The target, a DUF4174 domain-containing protein from Cytophagales: MRQLLLLSMLLLPIDAQPAEPTLRQWLAERQWKNRIVLLYAPSANTPELRQQRQLFSADRPGLDERDLLVRELTADNLSATDRAYLSRTLDVPETGFQALLIGKDGGVKLRQSSPFTLKQLFSTIDGMYMRQQEMKKSRR

The starting binder, a 116-residue nanobody (VHH): EVQLVESGGGLVQAGGSLRLSCAASGSISSFDVIGWYRQAPGKQRVVVASIYSNGGTDYSNSVKGRFTISRDNAKNTVYLQMNSLKPEDTAVYYCWLAKASSGQYWGQGTQVTVSS

Modelled complex:
Amino acid sequence: MRQLLLLSMLLLPIDAQPAEPTLRQWLAERQWKNRIVLLYAPSANTPELRQQRQLFSADRPGLDERDLLVRELTADNLSATDRAYLSRTLDVPETGFQALLIGKDGGVKLRQSSPFTLKQLFSTIDGMYMRQQEMKKSRR
Amino acid sequence: EVQLVESGGGLVQAGGSLRLSCAASGSISSFDVIGWYRQAPGKQRVVVASIYSNGGTDYSNSVKGRFTISRDNAKNTVYLQMNSLKPEDTAVYYCWLAKASSGQYWGQGTQVTVSS
């Protein structure tokens, strides 16, 4: 009788959860760490997504300095959970392009149906209390 | 060119309240952010409250829970309700507006003095 035991087999897999978090979890993990530009589009080929990527490519260091992450979401790749979160909690319309700026406190600050320019984005972020404290701390 | 004019400052006893107003010469519905800054004697100007185009707000830690920023788009006016005032709130208060297409605009400031 060398069949011992199962005890370790009764422990459910430690990683019972999928590797990919929900959008809610992804945002919660970044609260107080990052600002988020959330981009919603009907499909990956939506022209506003290409326009936004090109605008952001003009000053990647400026985005990084402000702790800004970009998350692209397309209607054809969303889970039912994330679609409900977008529509019910973030008030994102189910059609058309939407861009949101979410502060480090998790609050939506800007919302519009066209891409953000860098001038618009940076002037808004640089007026935030937390951003001004960050700029003070980064002075030698 | 947007002009900003603050009003409502004055002398008040500690624990009292004041409401500051900032009247804009044009529409405030198109701004990305508007804020209230203050500058105490000998100190740098610091932001105390901001309101964003979608209606979201934030506050400095020193005023959170006591100050409330709000807006009236029909009157092109932004307000700062200041409750439970402390001597440390004594400063010149400035209104500030940023629009990406137009840049930034500052008011002339209004003095707030809180006596103990």
């Amino acid at each position: 009788m060398r069949q011992l035991l199962l005890l370790s087999m009764l422990l459910l897999p430690i990683d019972a959860q999928p590797a990919e978090p929900t959008l809610r979890q992804w945002l919660a993990e970044r609260q107080w760490k990052n600002r988020i530009v959330l981009l919603y589009a009907p499909s990956a080929n939506t022209p506003e997504l290409r326009q936004q990527r090109q605008l952001f490519s003009a000053d990647r260091p400026g985005l990084d300095e402000r702790d800004l992450l970009v998350r692209e979401l397309t209607a054809d790749n969303l889970s039912a959970t994330d679609r409900a979160y977008l529509s019910r909690t973030l008030d994102v319309p189910e059609t058309g392009f939407q861009a949101l700026l979410i502060g480090k406190d998790g609050g939506v600050k800007l919302r519009q149906s066209s891409p953000f320019t860098l001038k618009q984005l940076f002037s808004t972020i640089d007026g935030m209390y937390m951003r001004q404290q960050e700029m003070k701390k980064s002075r030698r | 060119e947007v002009q900003l004019v603050e009003s409502g400052g004055g002398l008040v006893q500690a624990g009292g309240s004041l409401r500051l107003s900032c009247a804009a010469s044009g529409s405030i519905s198109s701004f990305d952010v508007i804020g209230w800054y203050r500058q105490a004697p000998g100190k740098q100007r610091v932001v105390v409250a901001s309101i964003y185009s979608n209606g979201g707000t934030d506050y400095s830690n020193s005023v959170k829970g006591r100050f409330t920023i709000s807006r009236d788009n029909a009157k092109n006016t932004v307000y700062l309700q200041m409750n439970s005032l402390k001597p440390e709130d004594t400063a010149v208060y400035y209104c500030w507006l940023a629009k990406a297409s137009s840049g930034q605009y500052w008011g002339q400031g209004t003095q707030v003095t809180v006596s103990s």

The site spans a target strand (Lys109 to Arg111), helical residues including Lys119, Gln120, Ser123, Thr124, Gly127, Tyr129 and Gln132, and loop residues Asp105, Val108 and Met128. The binder meets it with all three CDR loops and with framework residues. Numbering is sequential along each chain, not by an antibody scheme.

All structures and binding effects here are computed predictions, not measurements. Each trial makes one mutation in the working design, the best binder so far, and is compared with it.

## Trial 1: Trp96 to Tyr

Q: The binder's Trp96, in CDR3, lies against the target's Gly127. What happens with tyrosine there?

A: The result is a large predicted loss, and Trp96 stays. The variant cannot be placed reliably on the target. Glycine has no side chain, so it leaves helix backbone exposed, and tryptophan's broad double ring may cover that patch better than a single ring.

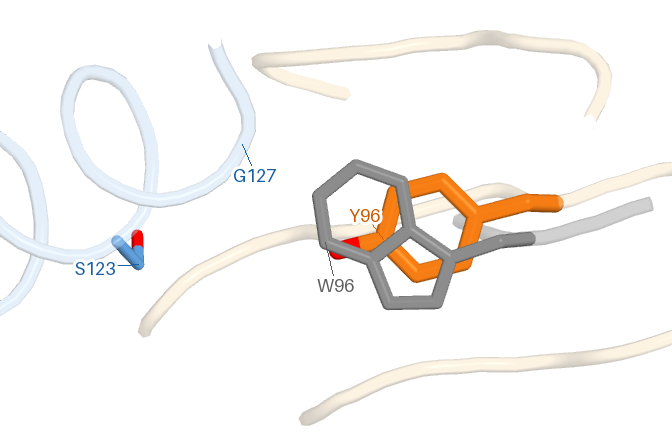
Trp96 to Tyr near the target's Ser123 and Gly127, with the old side chain gray, the new one orange and target residues blue. Throughout, dashed lines are the polar contacts of just the one model drawn; the text goes by what most predictions agree on, which may be fewer bonds.

## Trial 2: Ser53 to Glu

Q: The binder's Ser53, in CDR2, only grazes the target's Lys109 and Leu110. How does glutamate fare?

A: It brings a large predicted loss, so serine remains. No dependable binding arrangement emerges. A nearby lysine does not guarantee a salt bridge, and the longer, charged side chain may be poorly accommodated beside Leu110.

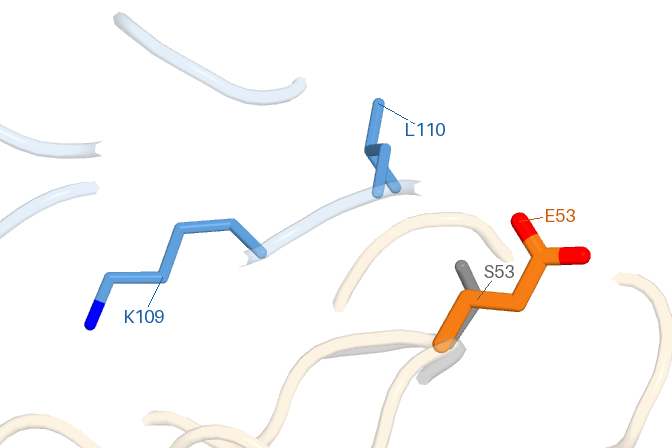
Ser53 to Glu, overlaid on the earlier pose, with the target's Lys109 and Leu110.

## Trial 3: Tyr52 to Asn

Q: The binder's Tyr52, in CDR2, rests against the target's Lys109, Thr124 and Met128. What does asparagine do here?

A: The predicted loss is large, and the mutation is dropped. The binder's placement becomes uncertain. These target side chains offer considerable nonpolar surface, which a short, polar amide probably covers poorly.

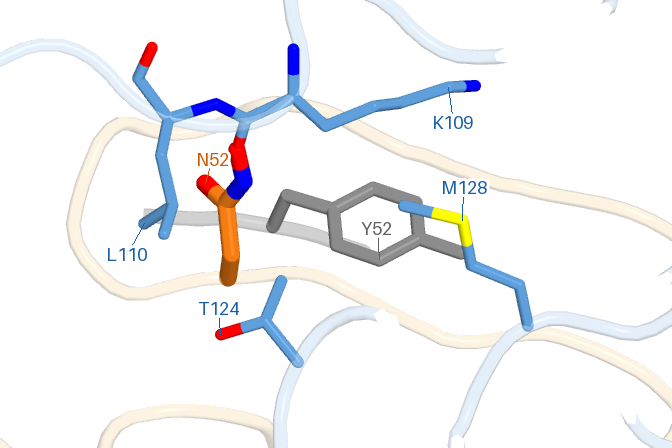
Tyr52 to Asn among the target's Lys109, Leu110, Thr124 and Met128.

## Trial 4: Tyr52 to Lys

Q: Suppose the same Tyr52, touching the target's Lys109, Thr124 and Met128, becomes lysine. What follows?

A: A large predicted loss follows, leaving the working design unchanged. The modelled complex is unreliable. Lysine has more reach than asparagine, but it would bring a positive charge into partly nonpolar surroundings and close to the target's own Lys109.

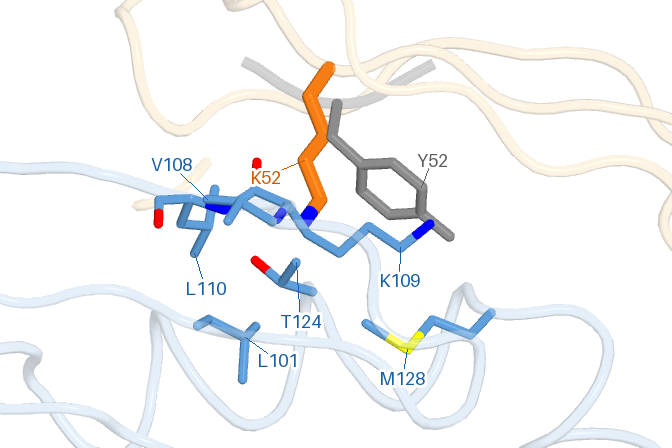
Tyr52 to Lys, overlaid on the earlier pose, with target residues including Lys109, Thr124 and Met128.

## Trial 5: Tyr52 to Met

Q: Methionine now takes the place of Tyr52 against the target's Lys109, Thr124 and Met128. How does the design respond?

A: It makes a predicted gain, and Met52 joins the working design. Methionine keeps all three contacts and adds the target's Leu110. A flexible, uncharged, hydrophobic chain probably fits this patch more closely than a rigid ring, without the polarity of asparagine or lysine.

Other contacts shift too. The binder's Asp32 trades its hydrogen bond to the target's Gln120 for one to Ser123, and its Val33 meets the target's Gly127. The binder's Asn54 loses its contact and backbone hydrogen bond with the target's Val108. The gain may partly reflect this resettling.

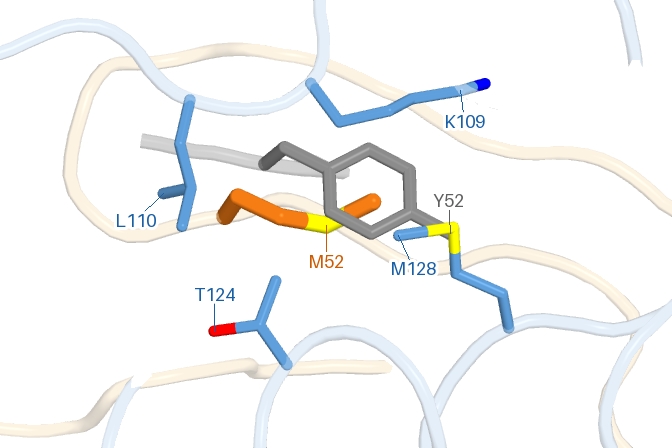
Tyr52 to Met among the target's Lys109, Leu110, Thr124 and Met128.

## Trial 6: Ser50 to Asn

Q: The binder's Ser50, in CDR2, forms a hydrogen bond to the backbone of the target's Gly127. What is the effect of asparagine?

A: Asparagine gives a large predicted loss and is not kept. No trustworthy placement is found. An amide can also form hydrogen bonds, but it is bulkier than a hydroxyl and may not fit this close to the target's backbone.

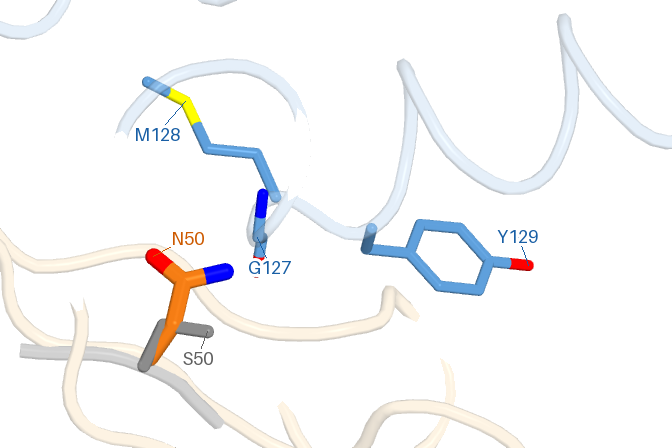
Ser50 to Asn, overlaid on the earlier pose, with the target's Gly127, Met128 and Tyr129.

## Trial 7: Asp58 to Asn

Q: The binder's Asp58, in CDR2, makes a salt bridge with the target's Lys109, touches Met128 and hydrogen-bonds to the backbone of Tyr129. It also sits near the target's like-charged Asp105. What happens with asparagine?

A: Asp58 stays, because the change is a large predicted loss. The variant has no well-defined position on the target. Asparagine keeps the shape but removes the charge, so the salt bridge seems to matter more than any repulsion from Asp105.

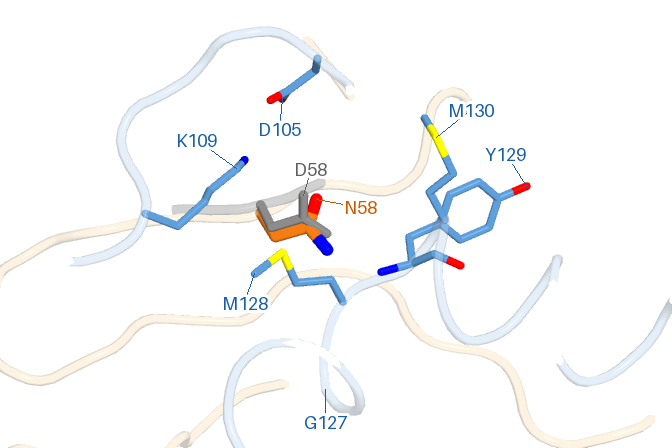
Asp58 to Asn, overlaid on the earlier pose, with target residues including Asp105, Lys109, Met128 and Tyr129.

## Trial 8: Asp58 to Ser

Q: How does serine compare with Asp58, which engages the target's Lys109, Met128 and Tyr129 backbone?

A: The comparison shows a large predicted loss, and serine is set aside. How this variant would bind is unclear. A hydroxyl cannot form a salt bridge, and the shorter side chain may also fall short of Tyr129.

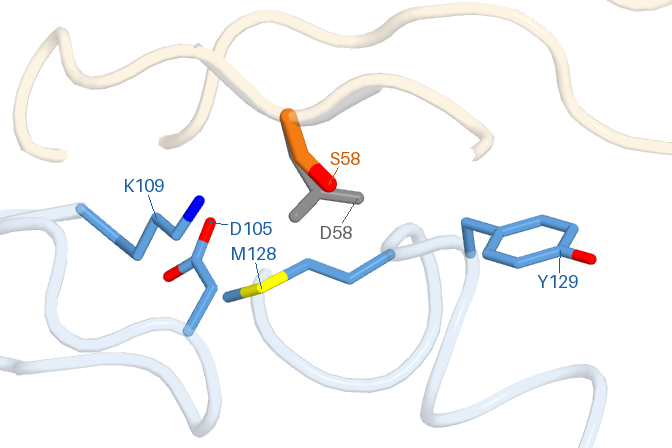
Asp58 to Ser, overlaid on the earlier pose, with the target's Asp105, Lys109, Met128 and Tyr129.

## Trial 9: Thr57 to Tyr

Q: The binder's Thr57, in CDR2, hydrogen-bonds through its backbone to the target's Lys109. What does tyrosine change?

A: This is a predicted loss, though not a large one, and threonine is retained. The backbone hydrogen bond survives, and the ring adds no target contact. The contacts do not explain the loss.

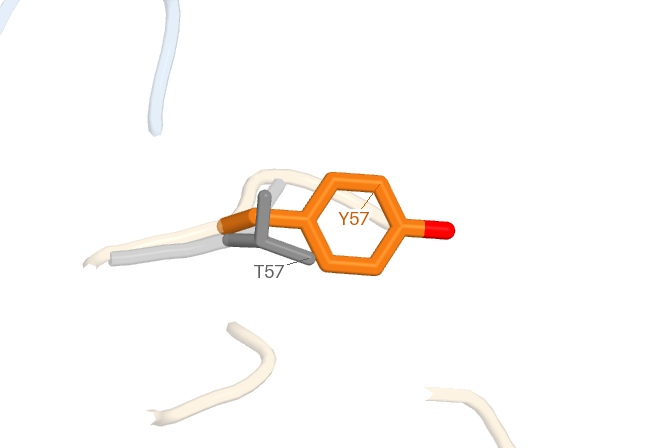
Thr57 to Tyr, with no target residue close enough to be drawn.

## Trial 10: Trp96 to Thr

Q: The binder's Trp96 covers the target's Gly127. What comes of putting threonine there?

A: A large predicted loss keeps tryptophan in place. Thr96 makes no consistent contact with the target, and a salt bridge between the binder's Lys64 and the target's Asp105 also disappears. Together with the tyrosine result, this suggests that the position needs tryptophan's reach and breadth.

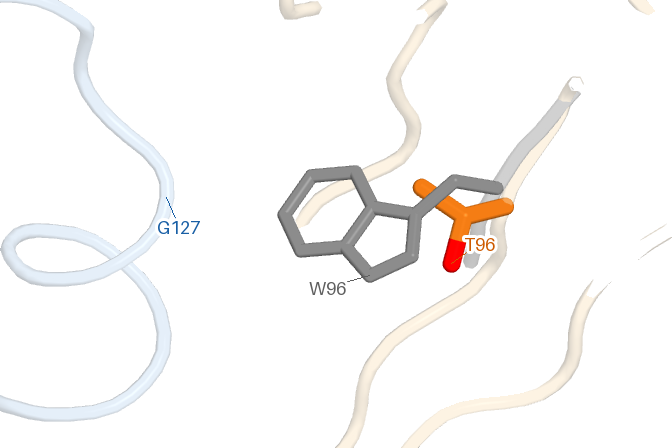
Trp96 to Thr beside the target's Gly127.

## Trial 11: Ser50 to Asp

Q: The binder's Ser50 bonds to the backbone of the target's Gly127. How does aspartate do in its place?

A: The design takes a large predicted loss, so Ser50 remains. The binding geometry is left in doubt. Like asparagine, aspartate may be too large, and its carboxylate cannot donate a hydrogen bond to a backbone carbonyl as serine can.

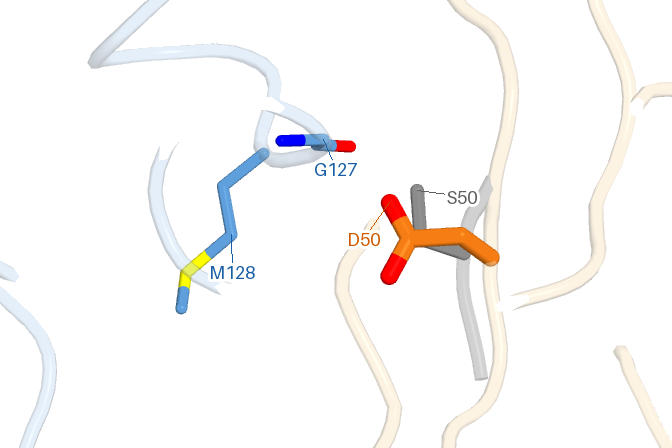
Ser50 to Asp, overlaid on the earlier pose, with the target's Gly127 and Met128.

## Trial 12: Gly56 to Pro

Q: The binder's Gly56, in CDR2, lightly brushes the target's Val108 and Lys109. What does proline bring?

A: Proline is discarded after a large predicted loss. The prediction does not settle on a credible complex. Glycine allows backbone angles that proline forbids, so the mutation may distort the loop carrying Thr57 and Asp58.

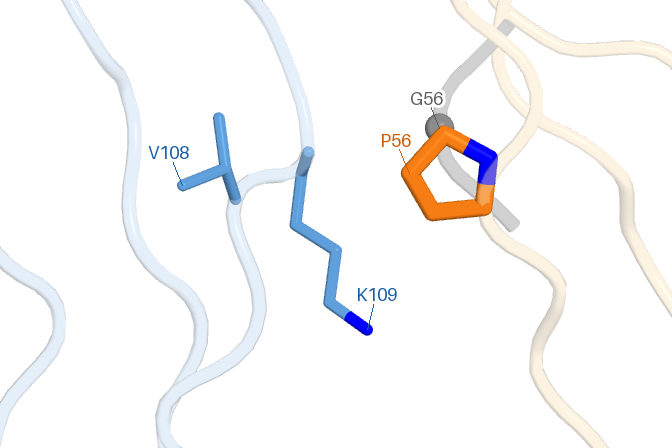
Gly56 to Pro near the target's Val108 and Lys109.

## Trial 13: Asp58 to Gly

Q: The binder's Asp58 lies near the target's Asp105 and contacts Lys109, Met128 and Tyr129. What if it becomes glycine?

A: The outcome is a large predicted loss, and the working design stands. The binder cannot be positioned with any certainty. Glycine has no side chain to supply the salt bridge or hydrogen bond, and it may loosen the local backbone as well.

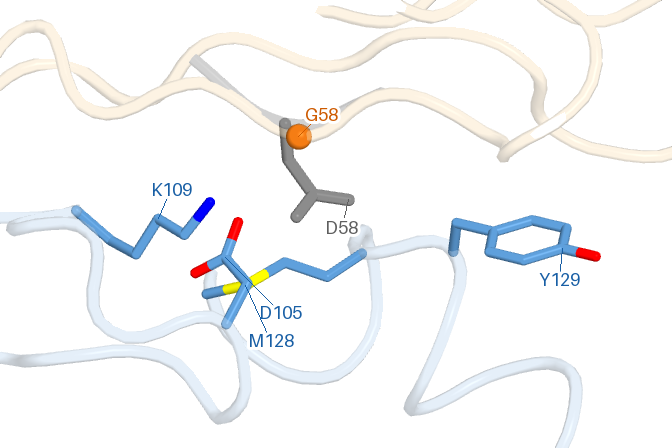
Asp58 to Gly, overlaid on the earlier pose, with the target's Asp105, Lys109, Met128 and Tyr129.

## Trial 14: Ala98 to Ser

Q: The binder's Ala98, in CDR3, makes only faint contact with the target's Ser123. What is the effect of serine?

A: Serine yields a predicted gain and is carried forward alongside Met52. Its hydroxyl forms a hydrogen bond to Ser123. The likely benefit is a new polar contact with very little added bulk.

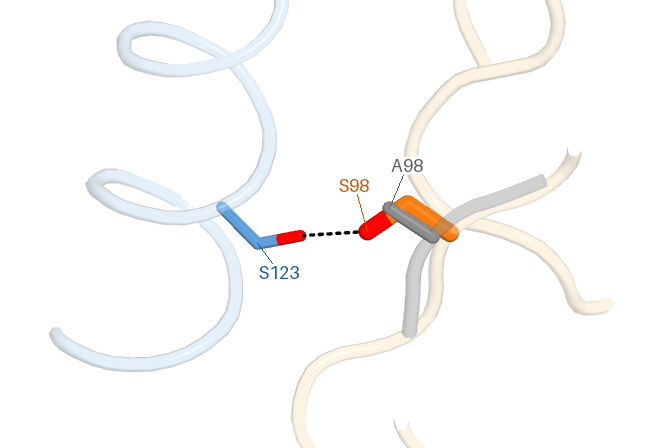
Ala98 to Ser beside the target's Ser123.

## Trial 15: Ser53 to Gly

Q: The binder's Ser53 now just skims the target's Leu110 and Gln120. How does glycine fare?

A: Predicted binding is essentially unchanged, and the working design keeps serine. Gly53 still grazes Leu110 but no longer reaches Gln120. The hydroxyl apparently contributes little, so the earlier loss with glutamate probably came from added size or charge.

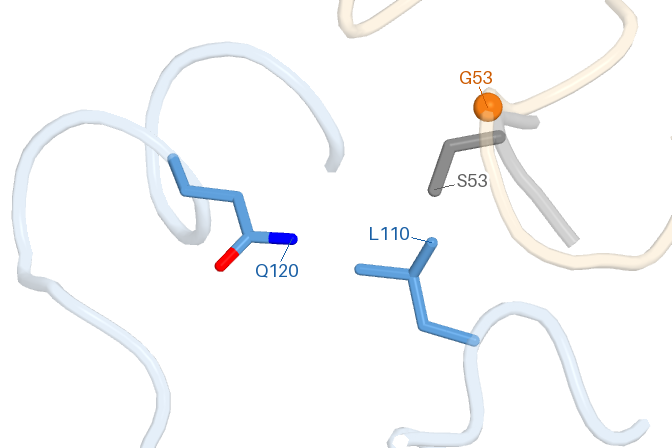
Ser53 to Gly near the target's Leu110 and Gln120.

## Trial 16: Asp32 to Thr

Q: The binder's Asp32, in CDR1, sits against the target's Gln120 and Ser123 and hydrogen-bonds to Ser123. What happens with threonine?

A: The mutation causes a large predicted loss and is left out. Its modelled placement is too uncertain to read contacts from. Threonine is neutral and branched, and its hydroxyl may not reach where aspartate's carboxylate does.

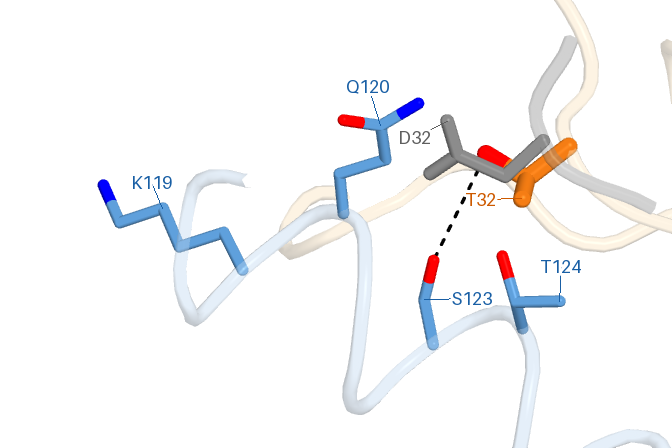
Asp32 to Thr with the target's Lys119, Gln120, Ser123 and Thr124.

## Trial 17: Asp32 to Ser

Q: What does serine do in place of Asp32, against the target's Gln120 and Ser123?

A: It too produces a large predicted loss, so aspartate stays. No reliable complex results. Serine is unbranched, so threonine's branch is unlikely to be the whole problem. Both lack aspartate's reach and charge, and these trials cannot separate the two.

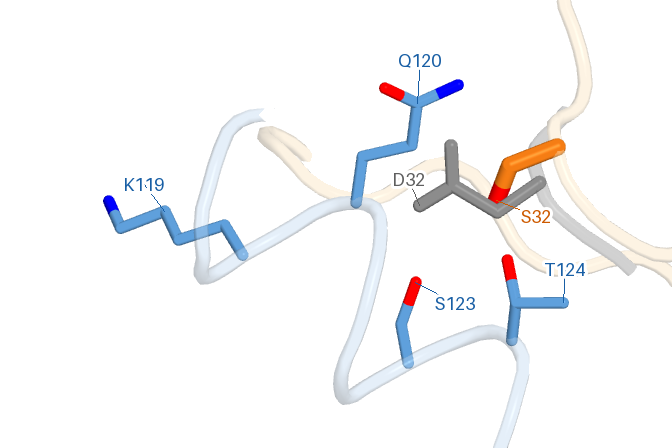
Asp32 to Ser with the target's Lys119, Gln120, Ser123 and Thr124.

## Trial 18: Asp58 to Leu

Q: The binder's Asp58 touches the target's Met128 while bonding to Lys109 and the Tyr129 backbone. How does leucine compare?

A: With leucine comes a large predicted loss, and Asp58 is retained. The variant finds no convincing seat on the target. Leucine could in principle suit Met128, but its side chain can make neither polar bond. Every replacement tried here removes the negative charge, which points to the carboxylate as the key feature.

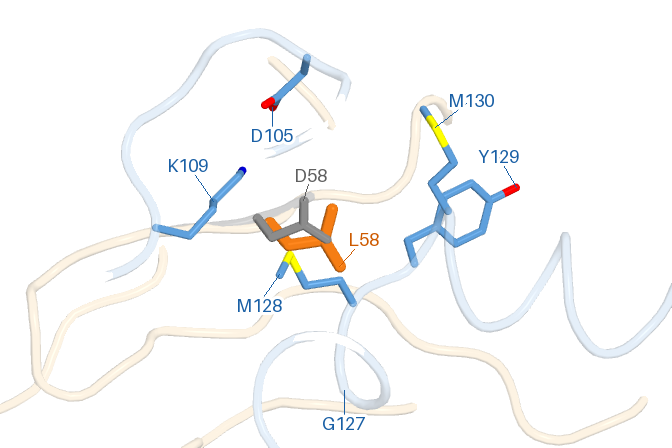
Asp58 to Leu, overlaid on the earlier pose, with target residues including Asp105, Lys109, Met128 and Tyr129.

## What this target wants

The best design overall carries Tyr52 to Met and Ala98 to Ser. It shows a large predicted gain over the start, and its interface is modelled with confidence.

Its sequence: EVQLVESGGGLVQAGGSLRLSCAASGSISSFDVIGWYRQAPGKQRVVVASIMSNGGTDYSNSVKGRFTISRDNAKNTVYLQMNSLKPEDTAVYYCWLSKASSGQYWGQGTQVTVSS

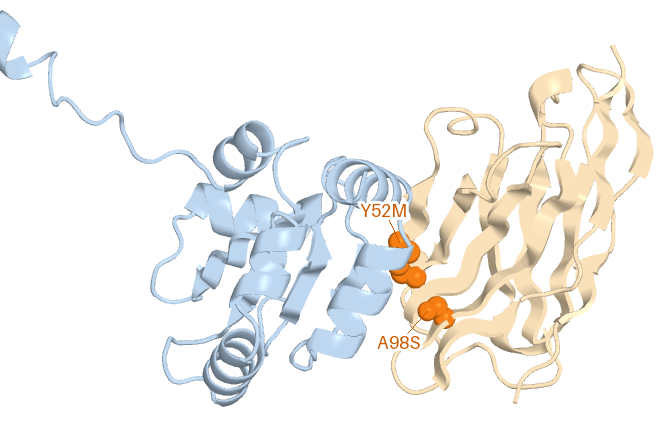
The final complex, with the target pale blue, the binder pale orange and the side chains that differ from the start as orange spheres.

The predictions favor a hydrophobic contact surrounded by closely fitted polar ones. Binder position 52 suits flexible, nonpolar methionine against the target's Lys109, Leu110, Thr124 and Met128. Position 58 favors aspartate, which links to the target's Lys109 and Tyr129 backbone. The target's Gly127 is best met by broad tryptophan at 96 and small, hydrogen-bonding serine at 50. Its Ser123 pairs with aspartate at 32 and serine at 98.

The binder's framework residues Tyr37, Val47 and Ser60 contact the target's Tyr129 and Gln132 region, while its Val33, Asn54 and Ala100 meet the target's Thr124, Leu110 with Arg111, and Lys119, respectively. None of these binder positions is mutated here, so their preferences remain open.

The predictions argue against asparagine or lysine at binder position 52, neutral replacements for Asp32 or Asp58, larger side chains at 50 and smaller ones at 96. They also disfavor tyrosine at 57, glutamate at 53 and proline at 56. Positions 53 and 56 make little contact with the target, yet both are best kept small.